# Substitutions in a nanobody against a Micrococcales antitoxin domain protein

The surface covered by this nanobody consisted of short helical stretches, neighbouring loops and a glycine-rich tail ending in tryptophan. It belonged to an antitoxin Xre/MbcA/ParS-like toxin-binding domain-containing protein from Micrococcales.

Target sequence: MDSTTFVQVMQEIGTAGLSQTEVARAVGASPRTVQTWAAGSNQPRGVRAQRLLDVRLMVQKLGDIYTAEGIRIWLHSRNEHLGLTRPIDRLSQGDVDEVLREVESLHGGW

Starting nanobody: DVQLQESGGGLVQAGGSLRLSCAASGSIFSLDLMGWWRQAPGKEREFVARIRRDGKTKLADSVKGRFTISIDSAENTLALQMNRLKPEDTAVYYCFAIDVNRYWGQGTQVTVSS

The two are predicted to dock like this:
């Protein structure tokens, strides 16, 4: 996957309502590093690339339920199905699979 | 917390119609999504229909063309218009809503006789 592809990933995430600062927190990178991905002057590798693609999947699924403002509110709100933790904090801890499962359960209505 | 209360269920002959309503405590426009799920005896809950705050809707394939979901802003209610009902539609129908939390109503019984 090349840097042009990740520019498109960053554009999609931004359109869904996430800031580069929120992306940085979710993937474990600095905001300046994330800016280089959005600009196409660098690209994520390894775990950071995987986490970025997981963030894209998360916002795609959340967009079926929420507007862009709603996605931001959801990420920063304590979630009883995540033990009253915030999804953005769980992402920064590497709990991507658990957050994605919670997003799936929203579609399931449980 | 948001409380949801369904009404409009009952017994109807196949081919008939029913209109379900769901009242919410507080403004319906503070919710990001509302919808309907149903559960027949011995089966898992299944999705029926949903509507987002911005008006986008989705219906399950099994009810497309027969059911319509809408919001009545004057009454502060969610509605489900059910036409051409089939015995297979027999279930308890639950109102469902999301803000950052999930809320369920108590359910209303719909029974469709042949």
């Amino acid at each position: 996957m090349d840097s042009t592809t990740f520019v498109q990933v960053m554009q999609e995430i931004g359109t869904a309502g996430l800031s580069q600062t929120e992306v940085a927190r979710a993937v474990g990178a600095s905001p300046r590093t994330v800016q280089t991905w959005a600009a196409g002057s660098n690209q994520p590798r390894g775990v950071r690339a995987q986490r970025l693609l997981d963030v894209r999947l998360m916002v795609q699924k959340l967009g079926d339920i929420y507007t862009a403002e709603g996605i931001r509110i959801w990420l920063h709100s304590r979630n009883e199905h995540l033990g009253l933790t915030r999804p953005i904090d769980r992402l920064s801890q590497g709990d991507v699979d658990e957050v994605l499962r919670e997003v799936e359960s929203l579609h399931g209505g449980w | 917390d948001v409380q949801l209360q369904e009404s409009g269920g009952g017994l109807v002959q196949a081919g008939g119609s029913l209109r379900l309503s769901c009242a919410a405590s507080g403004s319906i426009f503070s919710l990001d999504l509302m919808g309907w799920w149903r559960q027949a005896p011995g089966k898992e809950r299944e999705f029926v229909a949903r509507i987002r705050r911005d008006g986008k809707t989705k219906l399950a394939d099994s009810v497309k063309g027969r059911f319509t979901i809408s919001i009545d802003s004057a009454e502060n209610t969610l509605a489900l218009q059910m036409n051409r009902l089939k015995p297979e539609d027999t279930a308890v129908y639950y109102c469902f809503a999301i803000d950052v939390n999930r809320y369920w109503g108590q359910g209303t019984q719909v029974t469709v006789s042949s």

Numbering runs sequentially along each chain and follows no antibody scheme. At the start, all three of the nanobody's binding loops (CDRs) met the target's G63–Y66 segment. CDR3 also reached target S77, H81, E102, S105 and L106, while framework residues lay against the target's G108–W110 tail.

All structures and binding effects here were computed, so they are plausible estimates at best and were not measured. Each variant was built on, and compared with, the best design so far, called the reference.

## D32W

D32 in CDR1 rested against target Y66. Replacing it with tryptophan was predicted to diminish binding. The variant had no reliable placement on the target, so its contacts could not explain the loss.

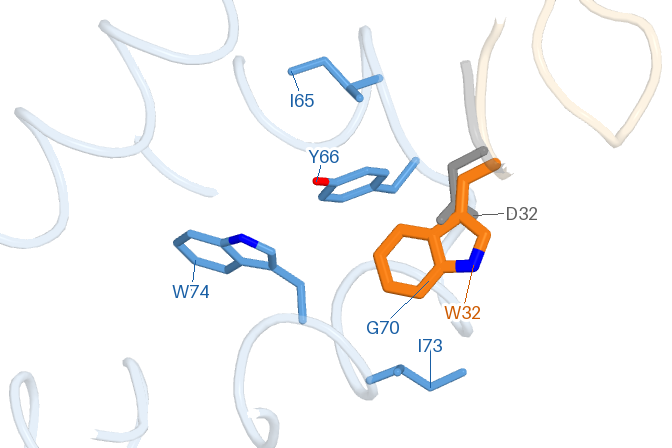
D32W, with the old side chain in gray, the new one in orange and target I65, Y66, G70, I73 and W74 in blue. Dashes in these pictures mark polar contacts in a single prediction; the text counts only contacts that most of the models share.

## R52K

In CDR2, R52 donated a hydrogen bond to the backbone of target G63 and touched target I65. Lysine left predicted binding about the same and was not adopted. It kept both contacts and added target D64, suggesting that another long, flexible donor could do the job, although some framework contacts with the tail disappeared.

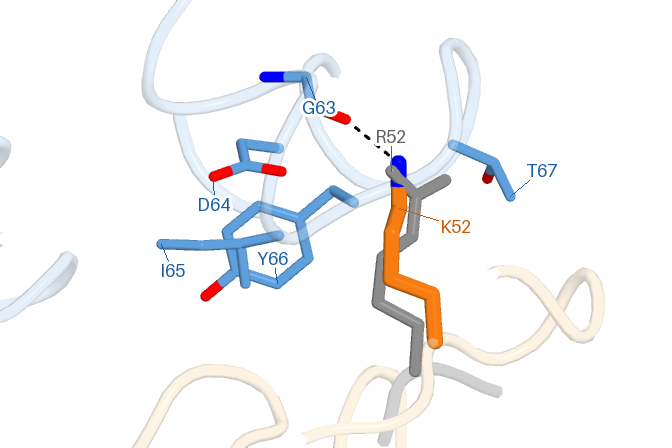
R52K beside target residues G63 to T67.

## L33K

This substitution put a charge in place of CDR1's L33, which leaned on target I65. Predicted binding diminished sharply, and no dependable complex emerged. Lysine probably paid too much for shedding water beside a hydrophobic side chain.

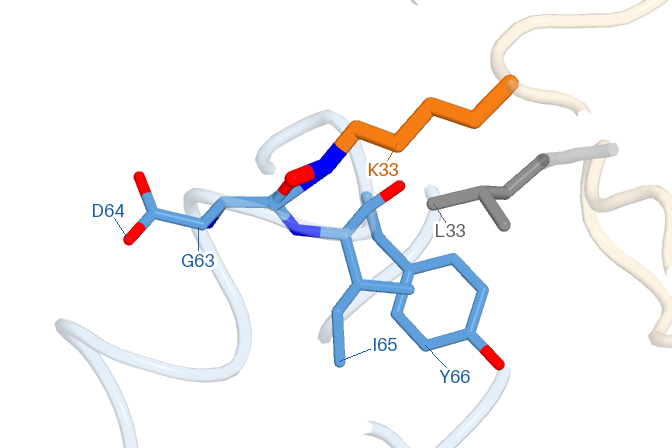
L33K with target G63, D64, I65 and Y66.

## R102L

R102 in CDR3 formed a salt bridge with target E102, hydrogen-bonded to target H81 and S105, and touched target L106. Leucine was predicted to diminish binding greatly. The binding geometry became uncertain, plausibly because a hydrocarbon side chain offered neither charge nor hydrogen bonds.

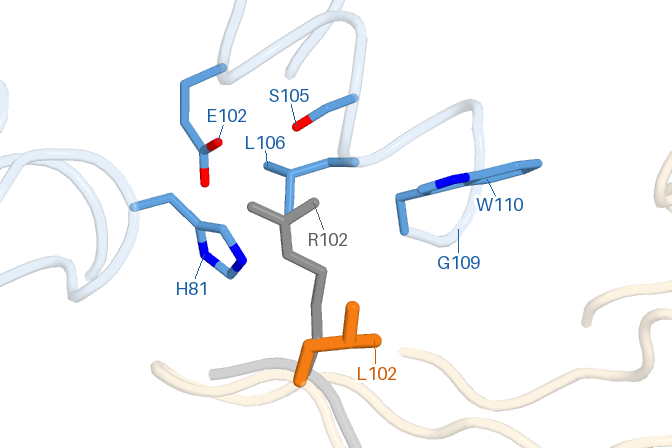
R102L laid onto the reference pose, near target H81, E102, S105 and L106.

## R102K

The same arginine, with its links to target H81, E102 and S105, was next changed to lysine. This was predicted to boost binding, and the variant became the reference.

K102 hydrogen-bonded to the backbone of target S105 and L106, and the nanobody shifted. Its L33 and F47 met target W110, and its R50 formed a salt bridge with target D64, while a few other contacts lapsed. Taken with the leucine result, this suggested that the site needed a positive donor but could spare the original salt bridge.

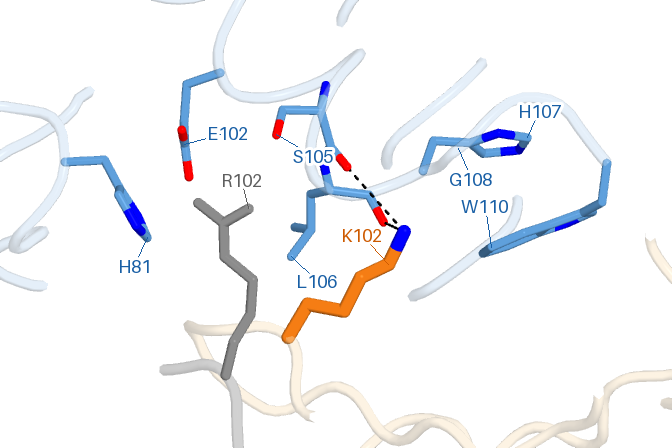
R102K among target H81, E102, S105, L106 and W110.

## V100I

V100 in CDR3 sat against target W74 and S77. Enlarging it to isoleucine made no appreciable difference to predicted binding, so valine stayed. I100 only grazed target Y66, W74, S77 and L106, and its extra carbon apparently found no pocket to fill.

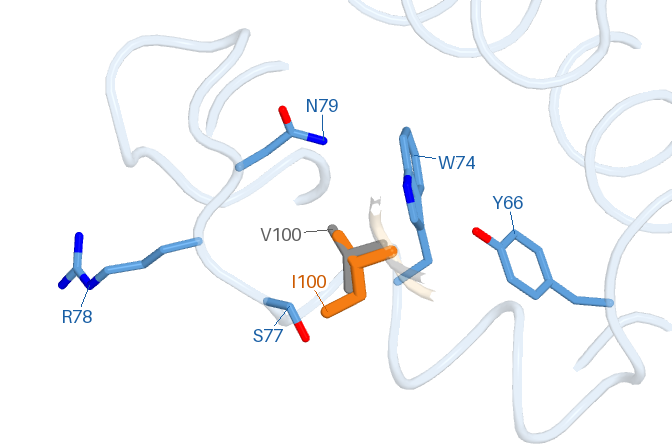
V100I near target Y66, W74 and S77.

## R52W

In the reference, the nanobody's R52 bonded to the backbone of target G63 and Y66. With tryptophan there, modelled binding diminished steeply. No convincing arrangement was found, perhaps because a rigid ring could not reach the backbone as arginine and lysine had.

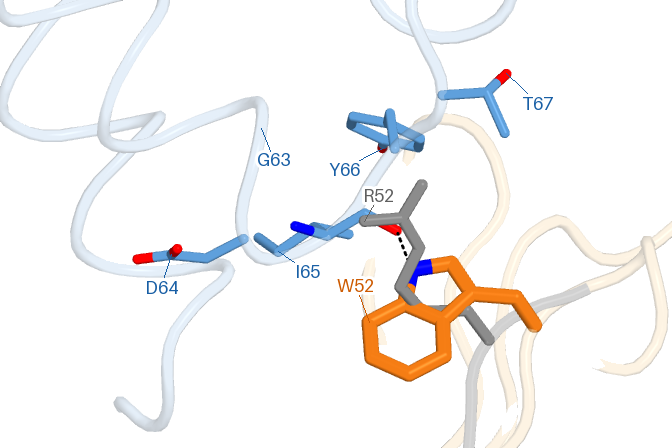
R52W alongside target residues G63 to T67.

## D32Y

Tyrosine replaced the nanobody's D32, the neighbour of target Y66. The substitution was predicted to diminish binding. Y32 touched both Y66 and G70 of the target, but the nanobody's R50 lost its hold on target D64 and W110, and its R52 lost the bond to target Y66. The local gain seemed to come at CDR2's expense.

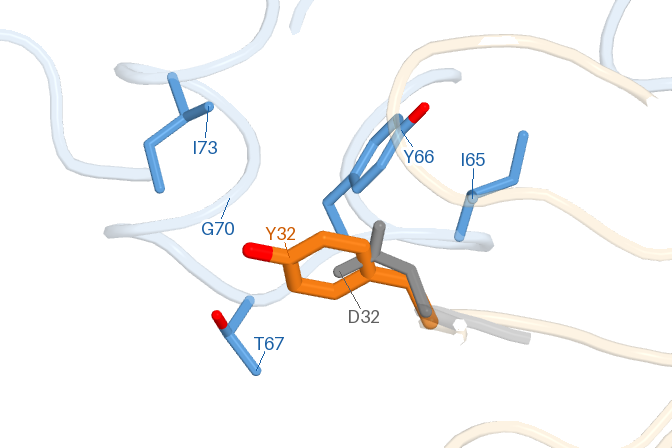
D32Y facing target Y66, T67 and G70.

## L33N/V100P

The nanobody's L33 contacted target I65 and W110, while its V100 contacted target W74 and S77. Changing them to asparagine and proline was predicted to diminish binding severely, leaving no trustworthy pose. Asparagine may have weakened hydrophobic packing, or proline may have distorted CDR3, but their effects could not be separated.

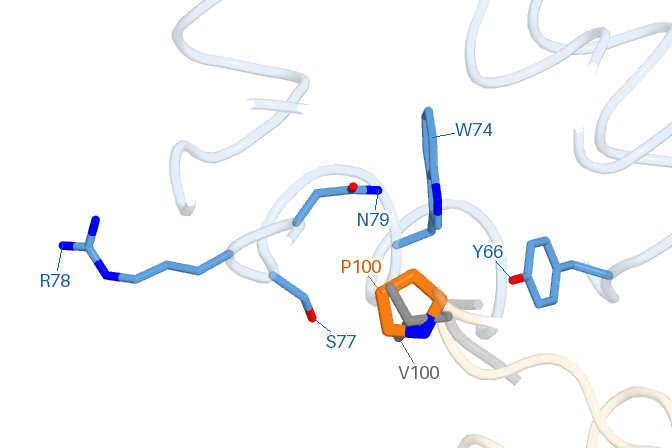
V100P with target Y66, W74, S77, R78 and N79.

## R50W/I98V

R50 in CDR2 paired with target D64 and touched target W110, and I98 in CDR3 nestled among target I65, Y66, L106 and W110. Tryptophan and valine together greatly diminished computed binding. The complex was poorly defined, and lost charge, added bulk or a less completely filled hydrophobic patch could each have contributed.

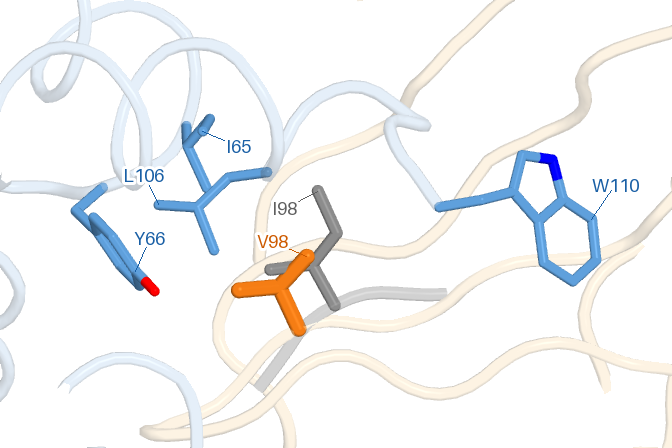
I98V among target I65, Y66, L106 and W110.

## D32S

Here the nanobody's D32, lying on target Y66, became a small, neutral serine. A large drop in binding was predicted. S32 still touched target Y66, although the nanobody's R52 lost its bond to that residue's backbone. So modest a change in contacts did not account for the size of the effect.

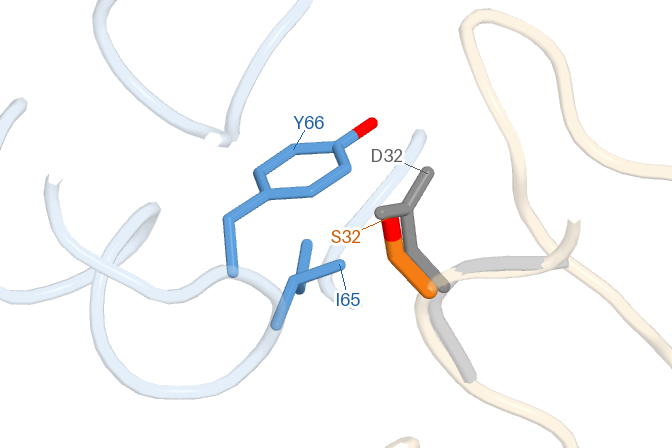
D32S next to target I65 and Y66.

## I98L

The nanobody's I98, surrounded by target I65, Y66, L106 and W110, was exchanged for its isomer leucine. This was predicted to diminish binding markedly, and the variant found no secure position. Since the two are similarly hydrophobic, the patch probably depended on where the side chain branched.

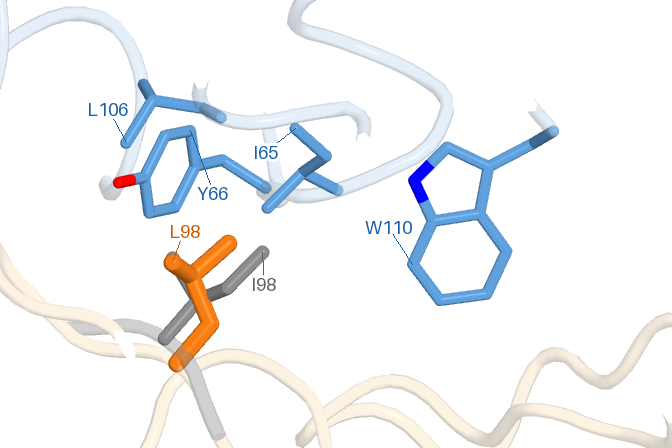
I98L amid target I65, Y66, L106 and W110.

## L33W/D54H

This variant altered CDR1's L33, which touched target I65 and W110, and CDR2's D54, which touched target T67. Predicted binding fell far below that of the reference. No clear pose remained. Crowding by tryptophan was one possible cause, though histidine could also have been responsible.

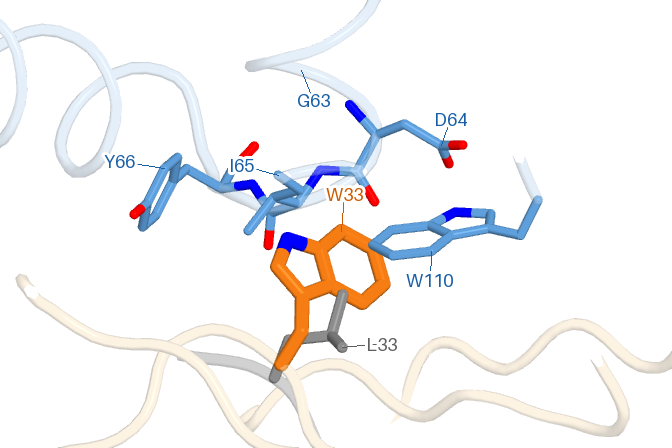
L33W laid onto the reference pose, near target I65, Y66 and W110.

## R50I

The nanobody's R50, salt-bridged to target D64 and resting on target W110, was now changed alone. Isoleucine was predicted to diminish binding heavily, with no settled placement. A short hydrophobic side chain presumably made a poor partner for the target's aspartate.

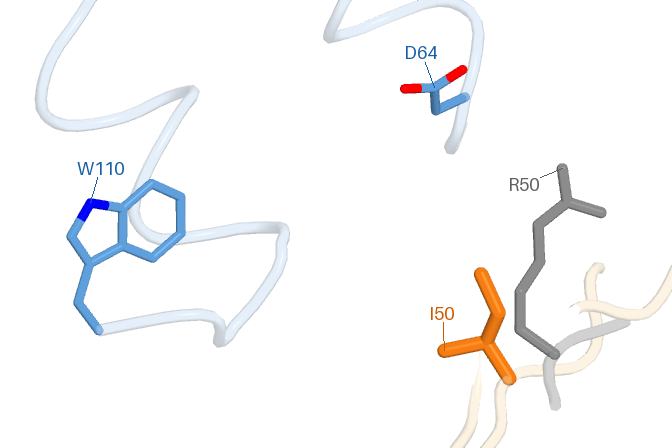
R50I with target D64 and W110.

## F96Y

F96, at the base of CDR3, lay against target W110. Adding a hydroxyl to make tyrosine boosted predicted binding, and the substitution was carried forward.

Y96 itself made no lasting target contact. Instead, the nanobody's W37 and R45 engaged target G109, its R50 traded the salt bridge with target D64 for a bond to that residue's backbone, and its L33 and F47 left target W110. The benefit was probably indirect, arising from a reseating of the tail.

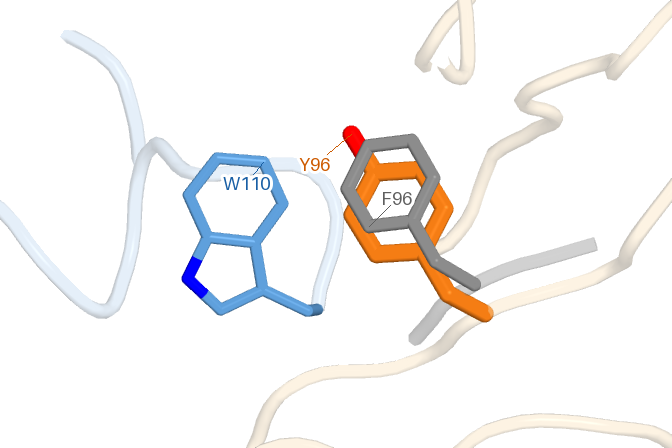
F96Y and target W110.

## D32P/R53S

Proline replaced the nanobody's D32, which touched target Y66, and serine replaced its R53, which had no consistent target partner. The pair was predicted to boost binding and entered the reference.

P32 stayed on target Y66, and S53 still lacked a partner. New hydrogen bonds appeared in CDR3, from the V100 backbone to target W74 and from N101 to target N79 and E102. Proline may have shaped CDR1 in a way that serine and the aromatics could not, but neither substitution was tested alone.

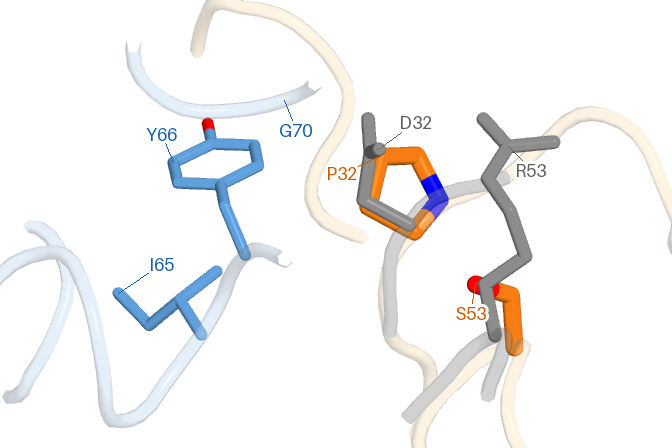
D32P/R53S with target I65, Y66 and G70.

## R52K alongside P32 and S53

The nanobody's R52 now bonded to the backbone of target G63 and leaned on target I65. Lysine again left predicted binding essentially unchanged, and arginine was retained. K52 kept only the contact with target I65, which suggested that the hydrogen bond mattered less than a slender, positive side chain.

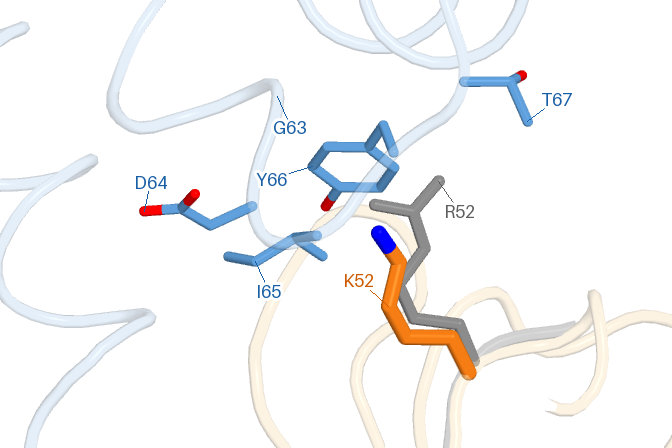
R52K near target residues G63 to T67.

## Y103F

Y103 in CDR3 merely brushed target E80. Removing its hydroxyl was predicted to be about neutral for binding, and the reference stood. F103 made no persistent contact, as would be expected of a position at the edge of the interface.

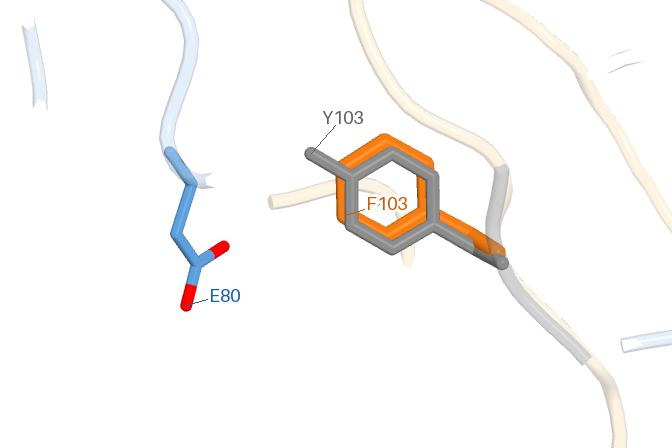
Y103F and target E80.

## P32Y

The nanobody's P32, seated on target Y66, gave way to tyrosine. Modelled binding diminished, so proline was kept. Y32 again reached target Y66 and G70, but CDR3 lost its bonds to target W74 and N79, and the nanobody's R52 left target I65. As before, the ring appeared to unsettle contacts elsewhere.

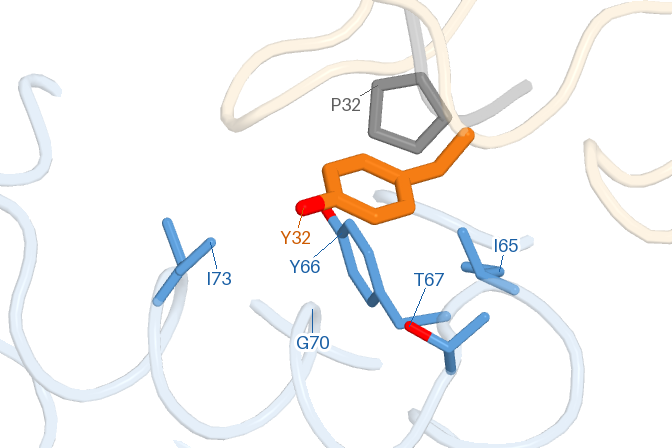
P32Y beside target Y66, T67 and G70.

## The final design: D32P/R53S/F96Y/R102K

The best design combined four substitutions, which together were predicted to boost binding greatly over the start.

Final sequence: DVQLQESGGGLVQAGGSLRLSCAASGSIFSLPLMGWWRQAPGKEREFVARIRSDGKTKLADSVKGRFTISIDSAENTLALQMNRLKPEDTAVYYCYAIDVNKYWGQGTQVTVSS

In its confidently modelled interface, the nanobody's K102 bonded to the backbone of target S105, L106, G108 and W110. One possible liability was the nanobody's D1, close to the like-charged target E80.

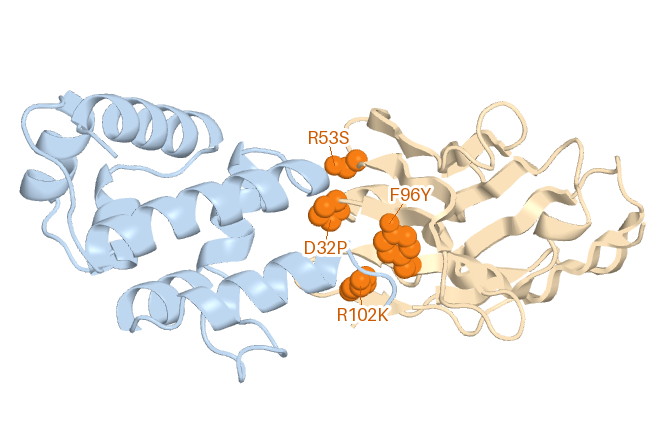
The final complex, with the target in pale blue, the nanobody in pale orange and the substituted side chains as orange spheres.

## What this target wants from a binder

The predictions favored a closely fitted hydrophobic centre, with binder L33 and I98 on target I65 and the isoleucine also on target L106. They preferred lysine at binder position 102, donating hydrogen bonds to the backbone at the target's end, while framework W37, R45 and W104 held the tail and tyrosine occupied position 96.

Around that centre, they favored binder P32 together with S53, arginine or lysine at 52, and hydrogen bonds from binder V100 and N101 to target W74, N79 and E102. Arginine also fared best at binder position 50, although it was not among the final contacts.

The changes to avoid in the binder, according to the predictions, were charge at 33, leucine at 98, hydrophobic replacements at 50, 52 or 102, and serine or large aromatics at 32.